The target was a pseudouridine synthase from Pseudomonadota, a member of the enzyme family that converts uridine in RNA to pseudouridine. The binding site combined its N-terminal strand, a helical stretch and several neighbouring loops.

Target sequence, possibly one domain of the protein: MMIAISGVDRLSSFRASPLLRLATIGALAVTLGLAGCGRKGPLDPPPGLCLMLNKPLGVTCSHKEQGPLVYGLLPERWRRREPAISTVGRLDKDTSGLLLMTDDGALLHKIISPRSHVAKRYDVTLDRPLRGDEVTLFSAGTLMLEGETKPLESAQLEIVSPTRAYVTVTEGRYHMVRRMFAAVGNHVTALHRDRIGALDLPDDLAPGDYRPMSAADIARVLKA

Starting design, a 64-residue minibinder: MELEFESWEAFVKYMKKHLKEEYLEFLKSKGYGEFYELEDITKDNIDFFLEHDYDAFIKFLENL

The two are predicted to dock like this:
């Protein structure tokens, strides 16, 4: 059976656009240019680039959303890499904090697979005080989000004050943390991811900044 | 048979419903099979993978 997705071919421009088509043409031109410049620098990208980024508010991970993309925070040279650098999962435009990026497809899939259950911790600010039963409710593994057919896995809630808490989740459903609080009649007014697995967002990594991850950093992501 | 889609969302919905096994086989062909079972293909975080993998997956499908 031949599957031809001609509307999606035009939607390649939809996916990444001119950049994907230009990247194909640009990859040819870059390859030819790098061959001409190969005597002065490496032609192949370094293996396994992995970065941690403190994603600022107002920046999106998805080419399908309006607004500046997280890739614009990186040097232009890194945006043209082969293999391409991608976000490891995503944070919403209105969510800030720890975001990983890599060109290593195996690492990417290992971290974000539903089977890995990599924990993610969010610092949550709420519109209204917590009721008092949310710790038990979220940990029970029975919370149903609107439109879903399966309950959430157990989630940890650590209360800081009546309107501030840490939430740790091990799955990545669409807008999950915001929807969890909506399910109990609350509203998230600020959401900041400060931990993935056992890796903390460093205190000295300012919003919009990034740095390479060490092997130990990567191990901390996968540990929990 | 030739299929056309009006949007990325329409393709993703079609893939999750009709091409789950093909996408799982694609992931296995890349060496990622140990991270997934068939039921995982319909979960929300897979939508992001399809955005990343699209060109490679279409090429994989064309060679079946």
């Amino acid at each position: 059976m031949m599957i031809a997705i001609s509307g999606v071919d035009r939607l390649s421009s939809f996916r990444a656009s001119p950049l994907l088509r230009l990247a194909t043409i640009g990859a040819l031109a870059v390859t030819l240019g790098l061959a001409g410049c190969g005597r002065k620098g490496p032609l192949d990208p370094p293996p396994g680039l992995c970065l941690m980024l403190n994603k600022p508010l107002g920046v999106t991970c998805s080419h399908k959303e309006q607004g500046p993309l997280v890739y614009g925070l990186l040097p232009e040279r890194w945006r043209r890499r082969e293999p391409a650098i991608s976000t490891v999962g995503r944070l919403d435009k209105d969510t800030s904090g720890l975001l990983l990026m890599t060109d290593d497809g195996a690492l990417l899939h290992k971290i974000i697979s539903p089977r890995s259950h990599v924990a993610k911790r969010y610092d949550v600010t709420l519109d209204r005080p917590l009721r008092g039963d949310e710790v038990t409710l979220f940990s029970a593994g029975t919370l149903m989000l609107e439109g879903e057919t399966k309950p959430l896995e157990s989630a940890q809630l650590e209360i800081v004050s009546p309107t501030r808490a840490y939430v740790t989740v091990t799955e990545g459903r669409y807008h999950m943390v915001r929807r969890m609080f909506a399910a109990v009649g609350n509203h998230v007014t600020a959401l900041h991811r400060d931990r993935i697995g056992a890796l903390d967002l460093p205190d000295d990594l300012a919003p919009g900044d990034y740095r390479p991850m060490s092997a130990a950093d990567i191990a901390r992501v996968l540990k929990a | 048979m030739e299929l056309e889609f009006e949007s990325w969302e329409a393709f993703v919905k079609y893939m999750k419903k009709h091409l789950k096994e093909e996408y799982l086989e694609f992931l296995k062909s890349k060496g990622y099979g140990e991270f997934y079972e068939l039921e995982d293909i319909t979960k929300d975080n897979i939508d992001f993978f399809l955005e990343h993998d699209y060109d490679a997956f279409i090429k994989f499908l064309e060679n079946l």

All structures and outcomes here came from prediction, and none was measured. Each step made one or more substitutions in the parent, the best design up to that point, and was judged against it.

## Step 1: E2K/H52I

E2, in the binder's strand, lay against target A4, while H52, in its second helix, hydrogen-bonded to target S86. In this binder, E2K/H52I greatly boosted predicted binding, and the variant became the parent.

The pose shifted, with K2 meeting target M2 and I52 resting against target S86 and L108. Binder K43 and E51 gained salt bridges to target E148 and R90, respectively. A hydrophobic side chain may have suited the surface near L108, but neither substitution was tested alone.

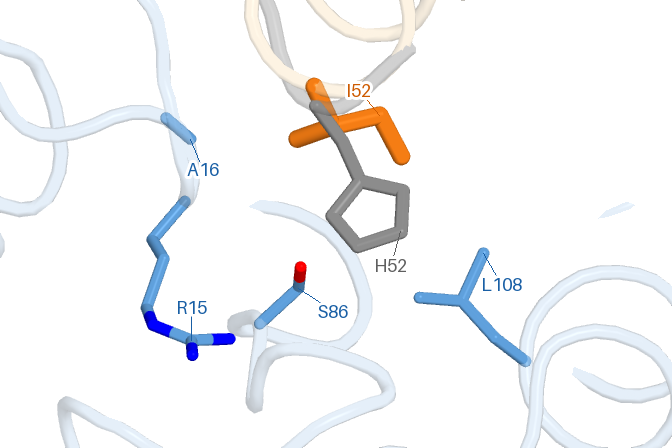
H52I with target R15, A16, S86 and L108; in the close-ups the old side chain is gray, the new one orange and target residues blue. The close-ups each come from a single predicted structure, whose polar contacts are dashed; the text follows the consensus of the predictions, so the two can differ.

## Step 2: E21K/N45L

E21, in the binder's first helix, had no lasting contact with the target, and N45, in its central loop, only grazed target P114. Against the target, E21K/N45L was predicted to be a large regression from the parent.

The variant could not be placed reliably, so there were no new contacts to read. The sparse contacts of the old residues did not explain so large a loss.

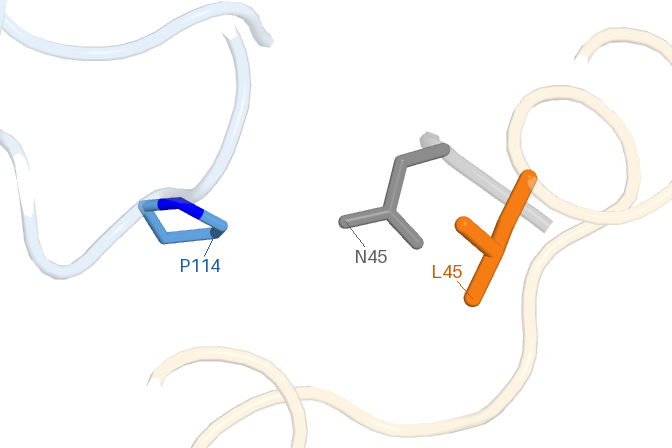
N45L overlaid on the parent's pose, with target P114.

## Step 3: F48Y/D53Y

Both positions lay in the binder's second helix, F48 against target T87, G89, R90 and I112, and D53 just brushing target H109. F48Y/D53Y was expected to make the binder bind about as well as before, and the parent was kept.

Y48 hydrogen-bonded to the backbone of target T87 and G89, and Y53 both leaned on and hydrogen-bonded to target H109. Binder K43, however, lost its salt bridge. The gains may have been offset, since a new hydrogen bond must also pay for the water it displaces.

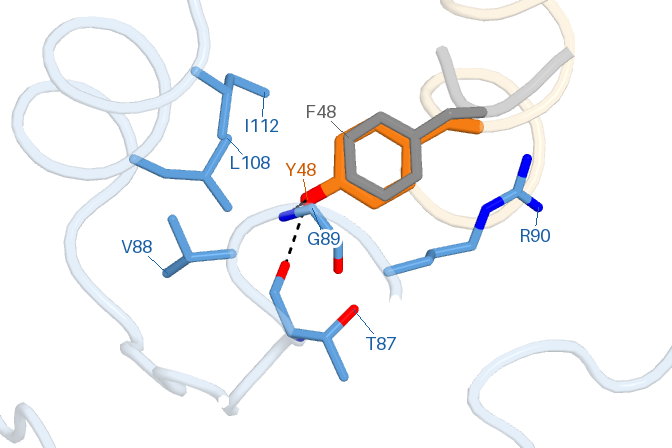
F48Y with target T87, V88, G89, R90, L108 and I112.

## Step 4: L19I/K43L

Binder L19, in the first helix, lightly touched target M1, and loop residue K43 formed a salt bridge with target E148. In this binder, L19I/K43L reduced predicted binding.

L43 made no persistent contact. In a shifted pose, binder I19 met the target's own L19, and binder F5 left target I5. Either the lost charge pair or the altered shape at position 19 could have been responsible.

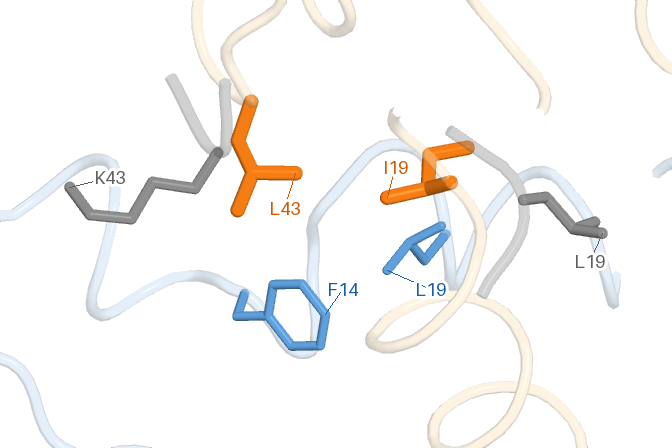
L19I/K43L, with the parent overlaid on the new pose, and target F14 and L19.

## Step 5: L3K/F49L

Binder strand residue L3 touched target M1 and paired through its backbone with target M2 and A4. F49, in the second helix, sat against target H109 and I112. L3K/F49L was a predicted improvement on the parent and replaced it.

K3 only skimmed target I3, while L49 kept the partners of the phenylalanine. Binder N45 now hydrogen-bonded to the backbone of target I112. The smaller leucine may have let the neighbouring loop settle closer, though the credit could not be divided between the substitutions.

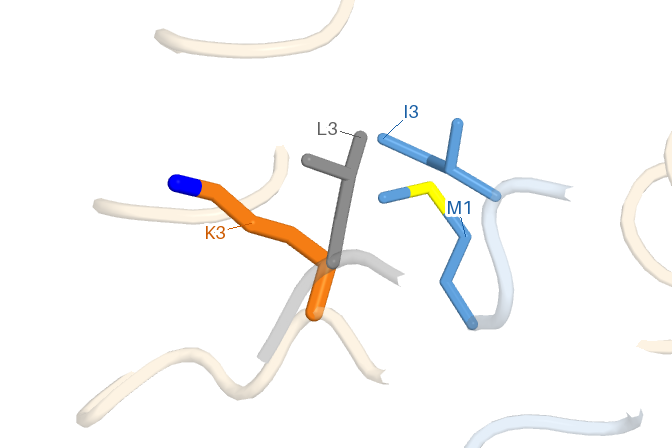
L3K, with the parent overlaid on the new pose, and target M1 and I3.

## Step 6: N45L

In the new parent, loop residue N45 lay against target P114 and hydrogen-bonded to the backbone of target I112. N45L, this time alone, was expected to make the binder bind far worse.

No dependable complex emerged. Leucine is close to asparagine in size, but its side chain cannot hydrogen-bond, so the amide probably helped to anchor or shape the loop. This substitution could by itself have accounted for the loss in step 2.

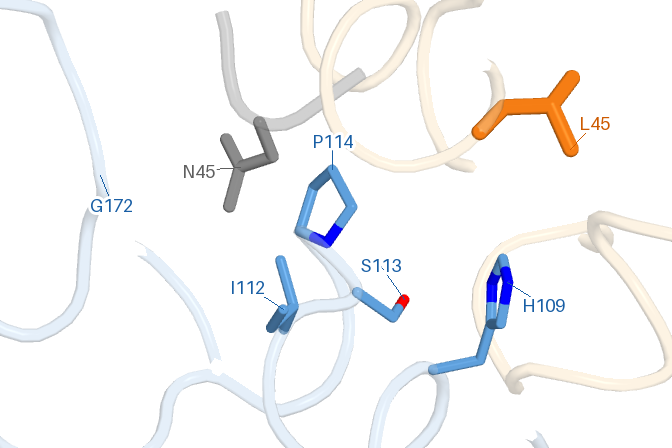
N45L overlaid on the parent's pose, with target H109, I112, S113, P114 and G172.

## Step 7: Y14F/Y54E

Y14, in the binder's first helix, grazed target M1, and Y54, in the second, had no consistent partner on the target. In this binder, Y14F/Y54E sharply reduced predicted binding.

F14 made no lasting contact, and E54 only brushed target K64. The pose moved, separating binder L19 from target M1 and binder D47 from target Y174. The old contacts explained little, although exchanging a ring for a charge might have disturbed the binder's own packing.

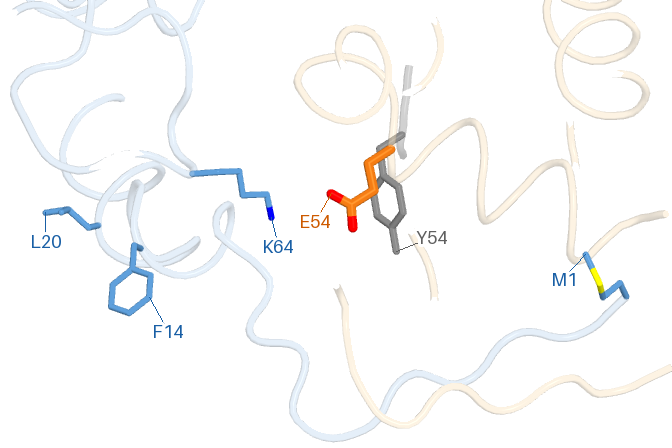
Y54E with target M1, F14, L20 and K64.

## Step 8: K30R/Y36E

K30, in the binder's first helix, did not engage the target steadily. Loop residue Y36 hydrogen-bonded to target H109 and covered H109, S113 and P114. K30R/Y36E was a large predicted regression from the parent.

The prediction gave no trustworthy placement. Y36E was the likelier cause, because it removed a well-connected ring whereas K30R conserved a charge, but the pair was not separated.

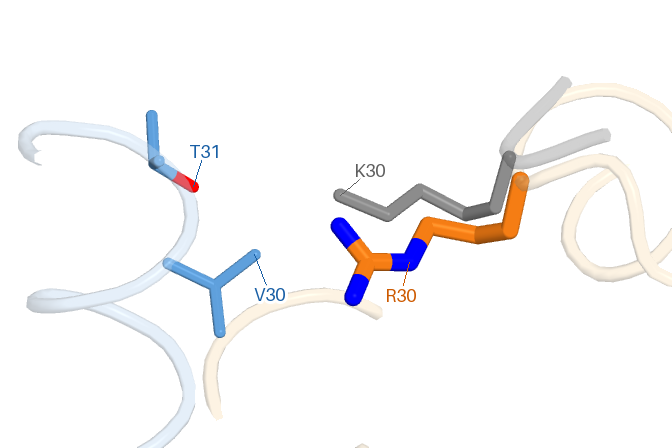
K30R overlaid on the parent's pose, with target V30 and T31.

## Step 9: L19T

Binder L19, in the first helix, rested against target M1. L19T was predicted to make the binder bind much worse.

T19 held no steady contact, and the pose shifted. Binder K43 regained its salt bridge, but binder Y36 and K43 left target P114. Threonine, like the isoleucine of step 4, branches at the beta carbon and suits a helix less well than leucine. That shape may have mattered in both variants, with added polarity a further cost here.

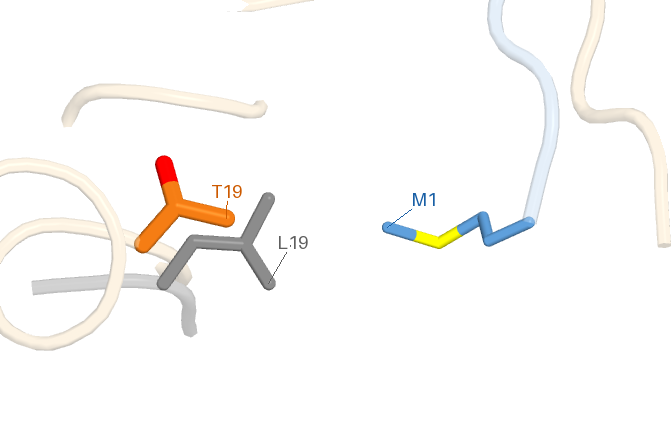
L19T with target M1.

## Step 10: N45A/E62D

Binder N45 touched target P114 and bonded to the backbone of target I112, while E62, near the end of the second helix, lay against target M2. In this binder, N45A/E62D greatly reduced predicted binding.

The complex could not be modelled with confidence. Alanine, like leucine, lacks the amide, which fitted a specific need for asparagine at 45. The shorter aspartate at 62 may also have contributed.

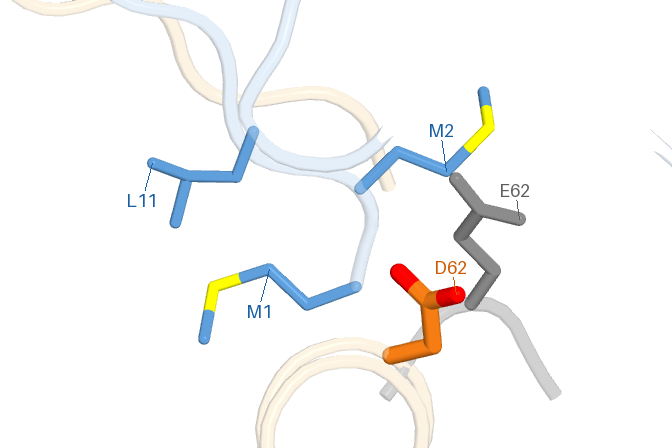
E62D with target M1, M2 and L11.

## Step 11: L49F/D53N

In the binder's second helix, L49 contacted target H109 and I112, and D53 hydrogen-bonded to H109. Against the target, L49F/D53N was computed to be a large step back from the parent.

F49 kept target H109 but missed I112, and N53 lost its hold on the target. Earlier parents had carried phenylalanine at 49, and step 3 had tolerated a tyrosine at 53 that bonded to H109. Losing that bond was thus a plausible contributor, though it was not isolated.

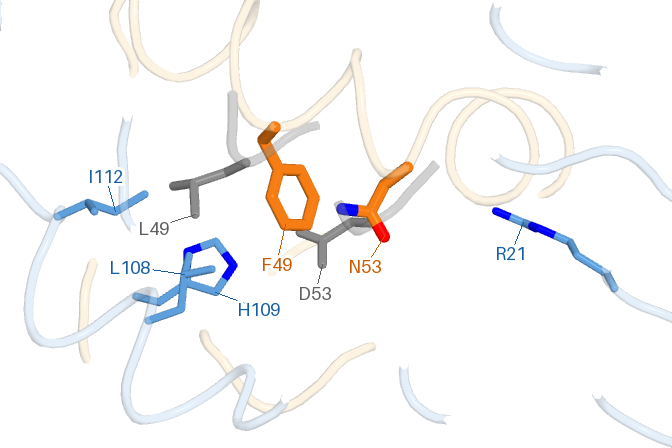
L49F/D53N with target R21, L108, H109 and I112.

## Step 12: D55N

D55, in the binder's second helix, had no regular contact with the target. D55N was expected to make the binder bind better, and this variant became the parent.

N55 only grazed target R10, too little to explain the gain. Elsewhere, binder F35 reached target A106, binder K43 paired with target E148, and binder D47 paired with target R90. Removing a charge from an acidic helix may have helped indirectly.

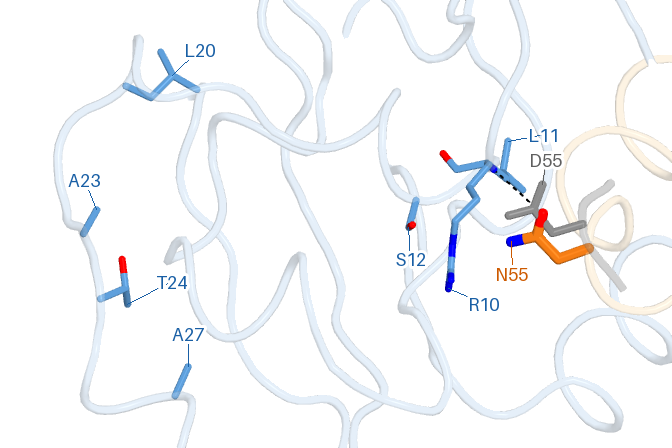
D55N with target R10, L11, S12, L20, A23, T24 and A27.

## Step 13: F5L

Binder strand residue F5 lay against target I3 and I5, and its backbone paired with target A4 and S6. In this binder, F5L reduced predicted binding.

The pose changed, and L5 met target K64 instead. The binder's first three residues lost their contacts with target M2. The broad ring had probably helped to hold the two strands together in a way the smaller leucine could not.

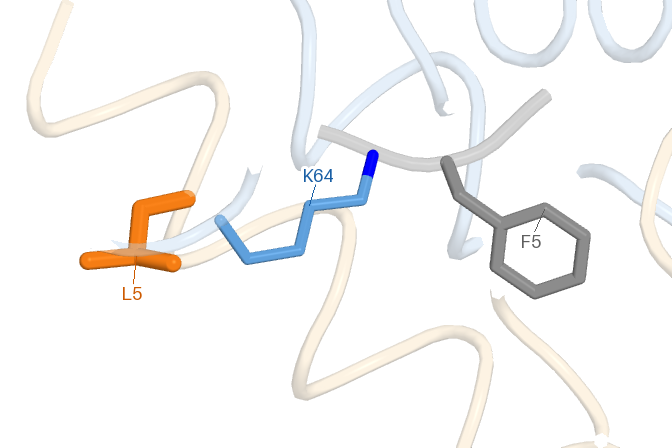
F5L, with the parent overlaid on the new pose, and target K64.

## Step 14: E62F

Near the binder's C terminus, E62 touched target M2 and made a backbone hydrogen bond with target M1. E62F was a predicted regression from the parent.

In a shifted pose, F62 merely brushed target I25, and the binder's strand again parted from target M2. Together with the aspartate of step 10, this suggested that glutamate's length and polarity suited the position, although only phenylalanine was tested alone.

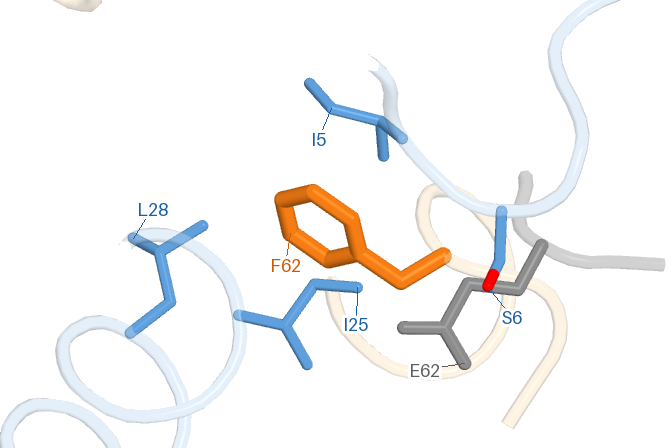
E62F, with the parent overlaid on the new pose, and target I5, S6, I25 and L28.

## Step 15: N45W/I52M

In this parent, binder N45 only lightly touched target P114, and I52, in the second helix, sat against target L108. N45W/I52M was predicted to make the binder bind far worse.

No reliable pose was found. Small, medium and large replacements for N45 had now all accompanied this result, even when the asparagine made little contact, which hinted at a role in shaping the loop. The effect of I52M remained unknown.

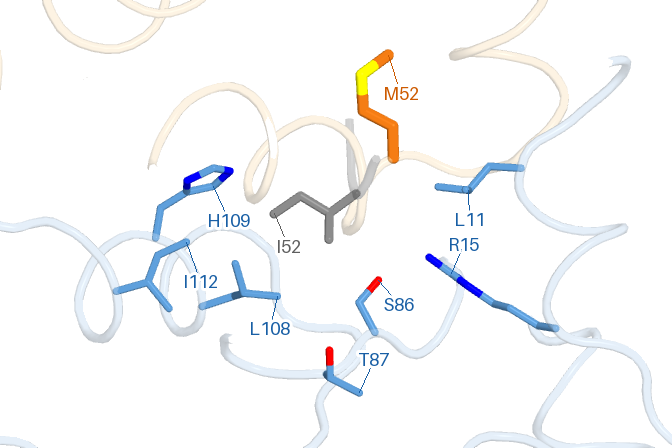
I52M overlaid on the parent's pose, with target L11, R15, S86, T87, L108, H109 and I112.

## Step 16: Y32F/E51R

Binder loop residue Y32 covered target G105, A106 and H109. E51, in the second helix, touched target H63 and formed a salt bridge with target R90. In this binder, Y32F/E51R greatly reduced predicted binding.

F32 kept the tyrosine's partners, whereas R51 brought a positive charge near target K64 and R90. The pose shifted and the strand contacts with target M2 disappeared. Repulsion was the likeliest explanation, though the lost hydroxyl could not be ruled out.

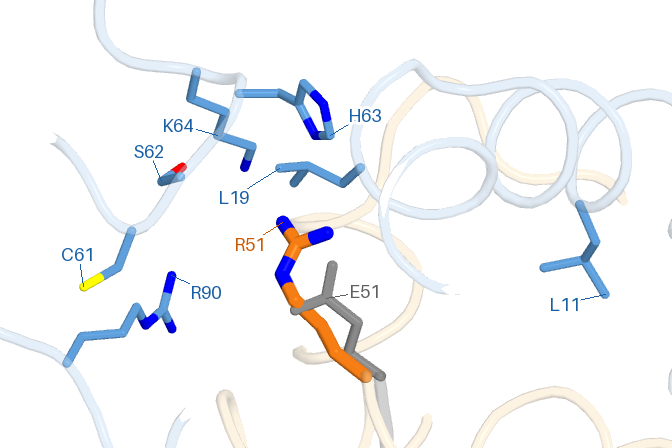
E51R with target L11, L19, C61, S62, H63, K64 and R90.

## Step 17: Y32E

Binder Y32, with its loop position against target G105, A106 and H109, was now changed alone. Y32E was computed to be a regression from the parent.

E32 kept those neighbours and added a hydrogen bond to the backbone of target A106. However, binder D53 lost its bond to target H109, and binder F48 left target V88. A ring probably covered this patch better than a carboxylate, which is costly to remove from water.

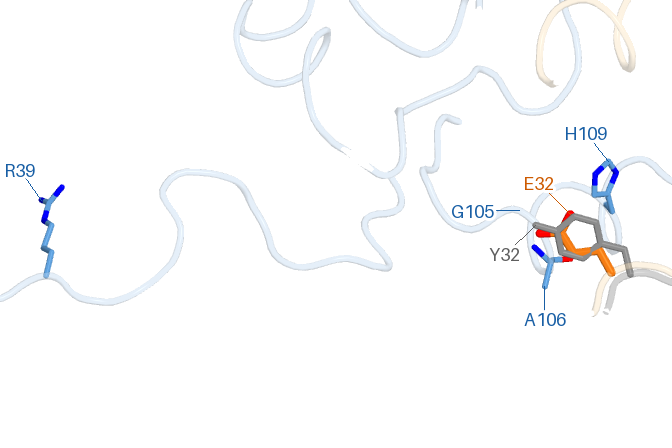
Y32E with target R39, G105, A106 and H109.

## Step 18: Y36Q/F48Q

Binder loop residue Y36 hydrogen-bonded to target H109 and lay against H109 and S113. F48, in the second helix, spanned target T87 through R90 and I112. Y36Q/F48Q was expected to make the binder bind much worse.

The variant had no convincing placement. Glutamine can hydrogen-bond but lacks a ring's broad surface, which was probably needed at one or both positions.

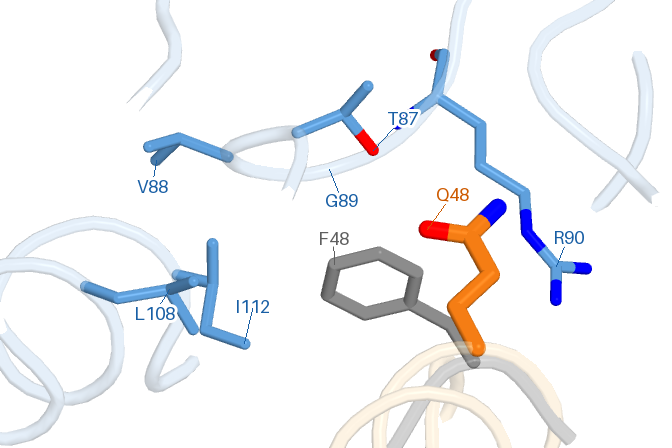
F48Q overlaid on the parent's pose, with target T87, V88, G89, R90, L108 and I112.

## The resulting design and its lessons

The best design came from step 12 and carried E2K/L3K/F49L/H52I/D55N. It was predicted to bind far better than the starting design, with a confidently modelled interface.

Its sequence: MKKEFESWEAFVKYMKKHLKEEYLEFLKSKGYGEFYELEDITKDNIDFLLEIDYNAFIKFLENL

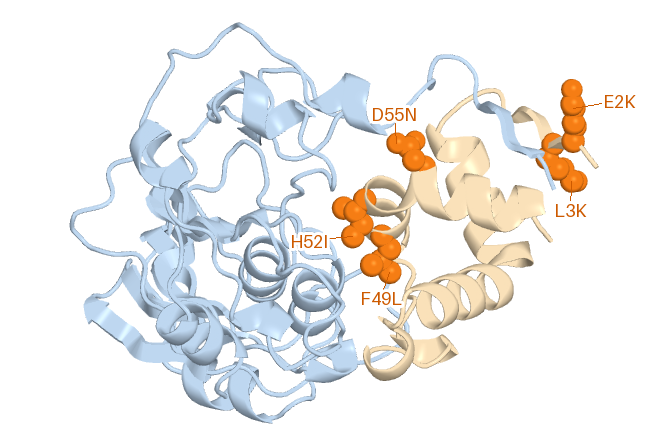
The whole complex, with the target pale blue, the binder pale orange and side chains that differ from the start as orange spheres.

The predictions favored a binder that paired its strand with the target's N-terminal strand, with phenylalanine at binder position 5 over target I3 and I5. Binder L19 and E62 supported this end of the interface at target M1 and M2.

Along the target surface from G105 to S113, they favored rings at binder positions 32 and 36, with a hydrogen-bonding partner for target H109 at 53. Binder position 48 appeared to suit phenylalanine or tyrosine against target T87 through R90. Leucine at 49 and isoleucine at 52 supplied nonpolar surface, although each had arrived with another substitution. The favored design also had acidic binder residues at 47 and 51 facing target R90, lysine at 43 facing target E148, and neutral asparagine at 55.

The predictions argued against replacing binder N45, putting beta-branched residues at 19 or a bulky ring at 62, exchanging interface rings for polar side chains, and bringing positive charge toward target K64 and R90.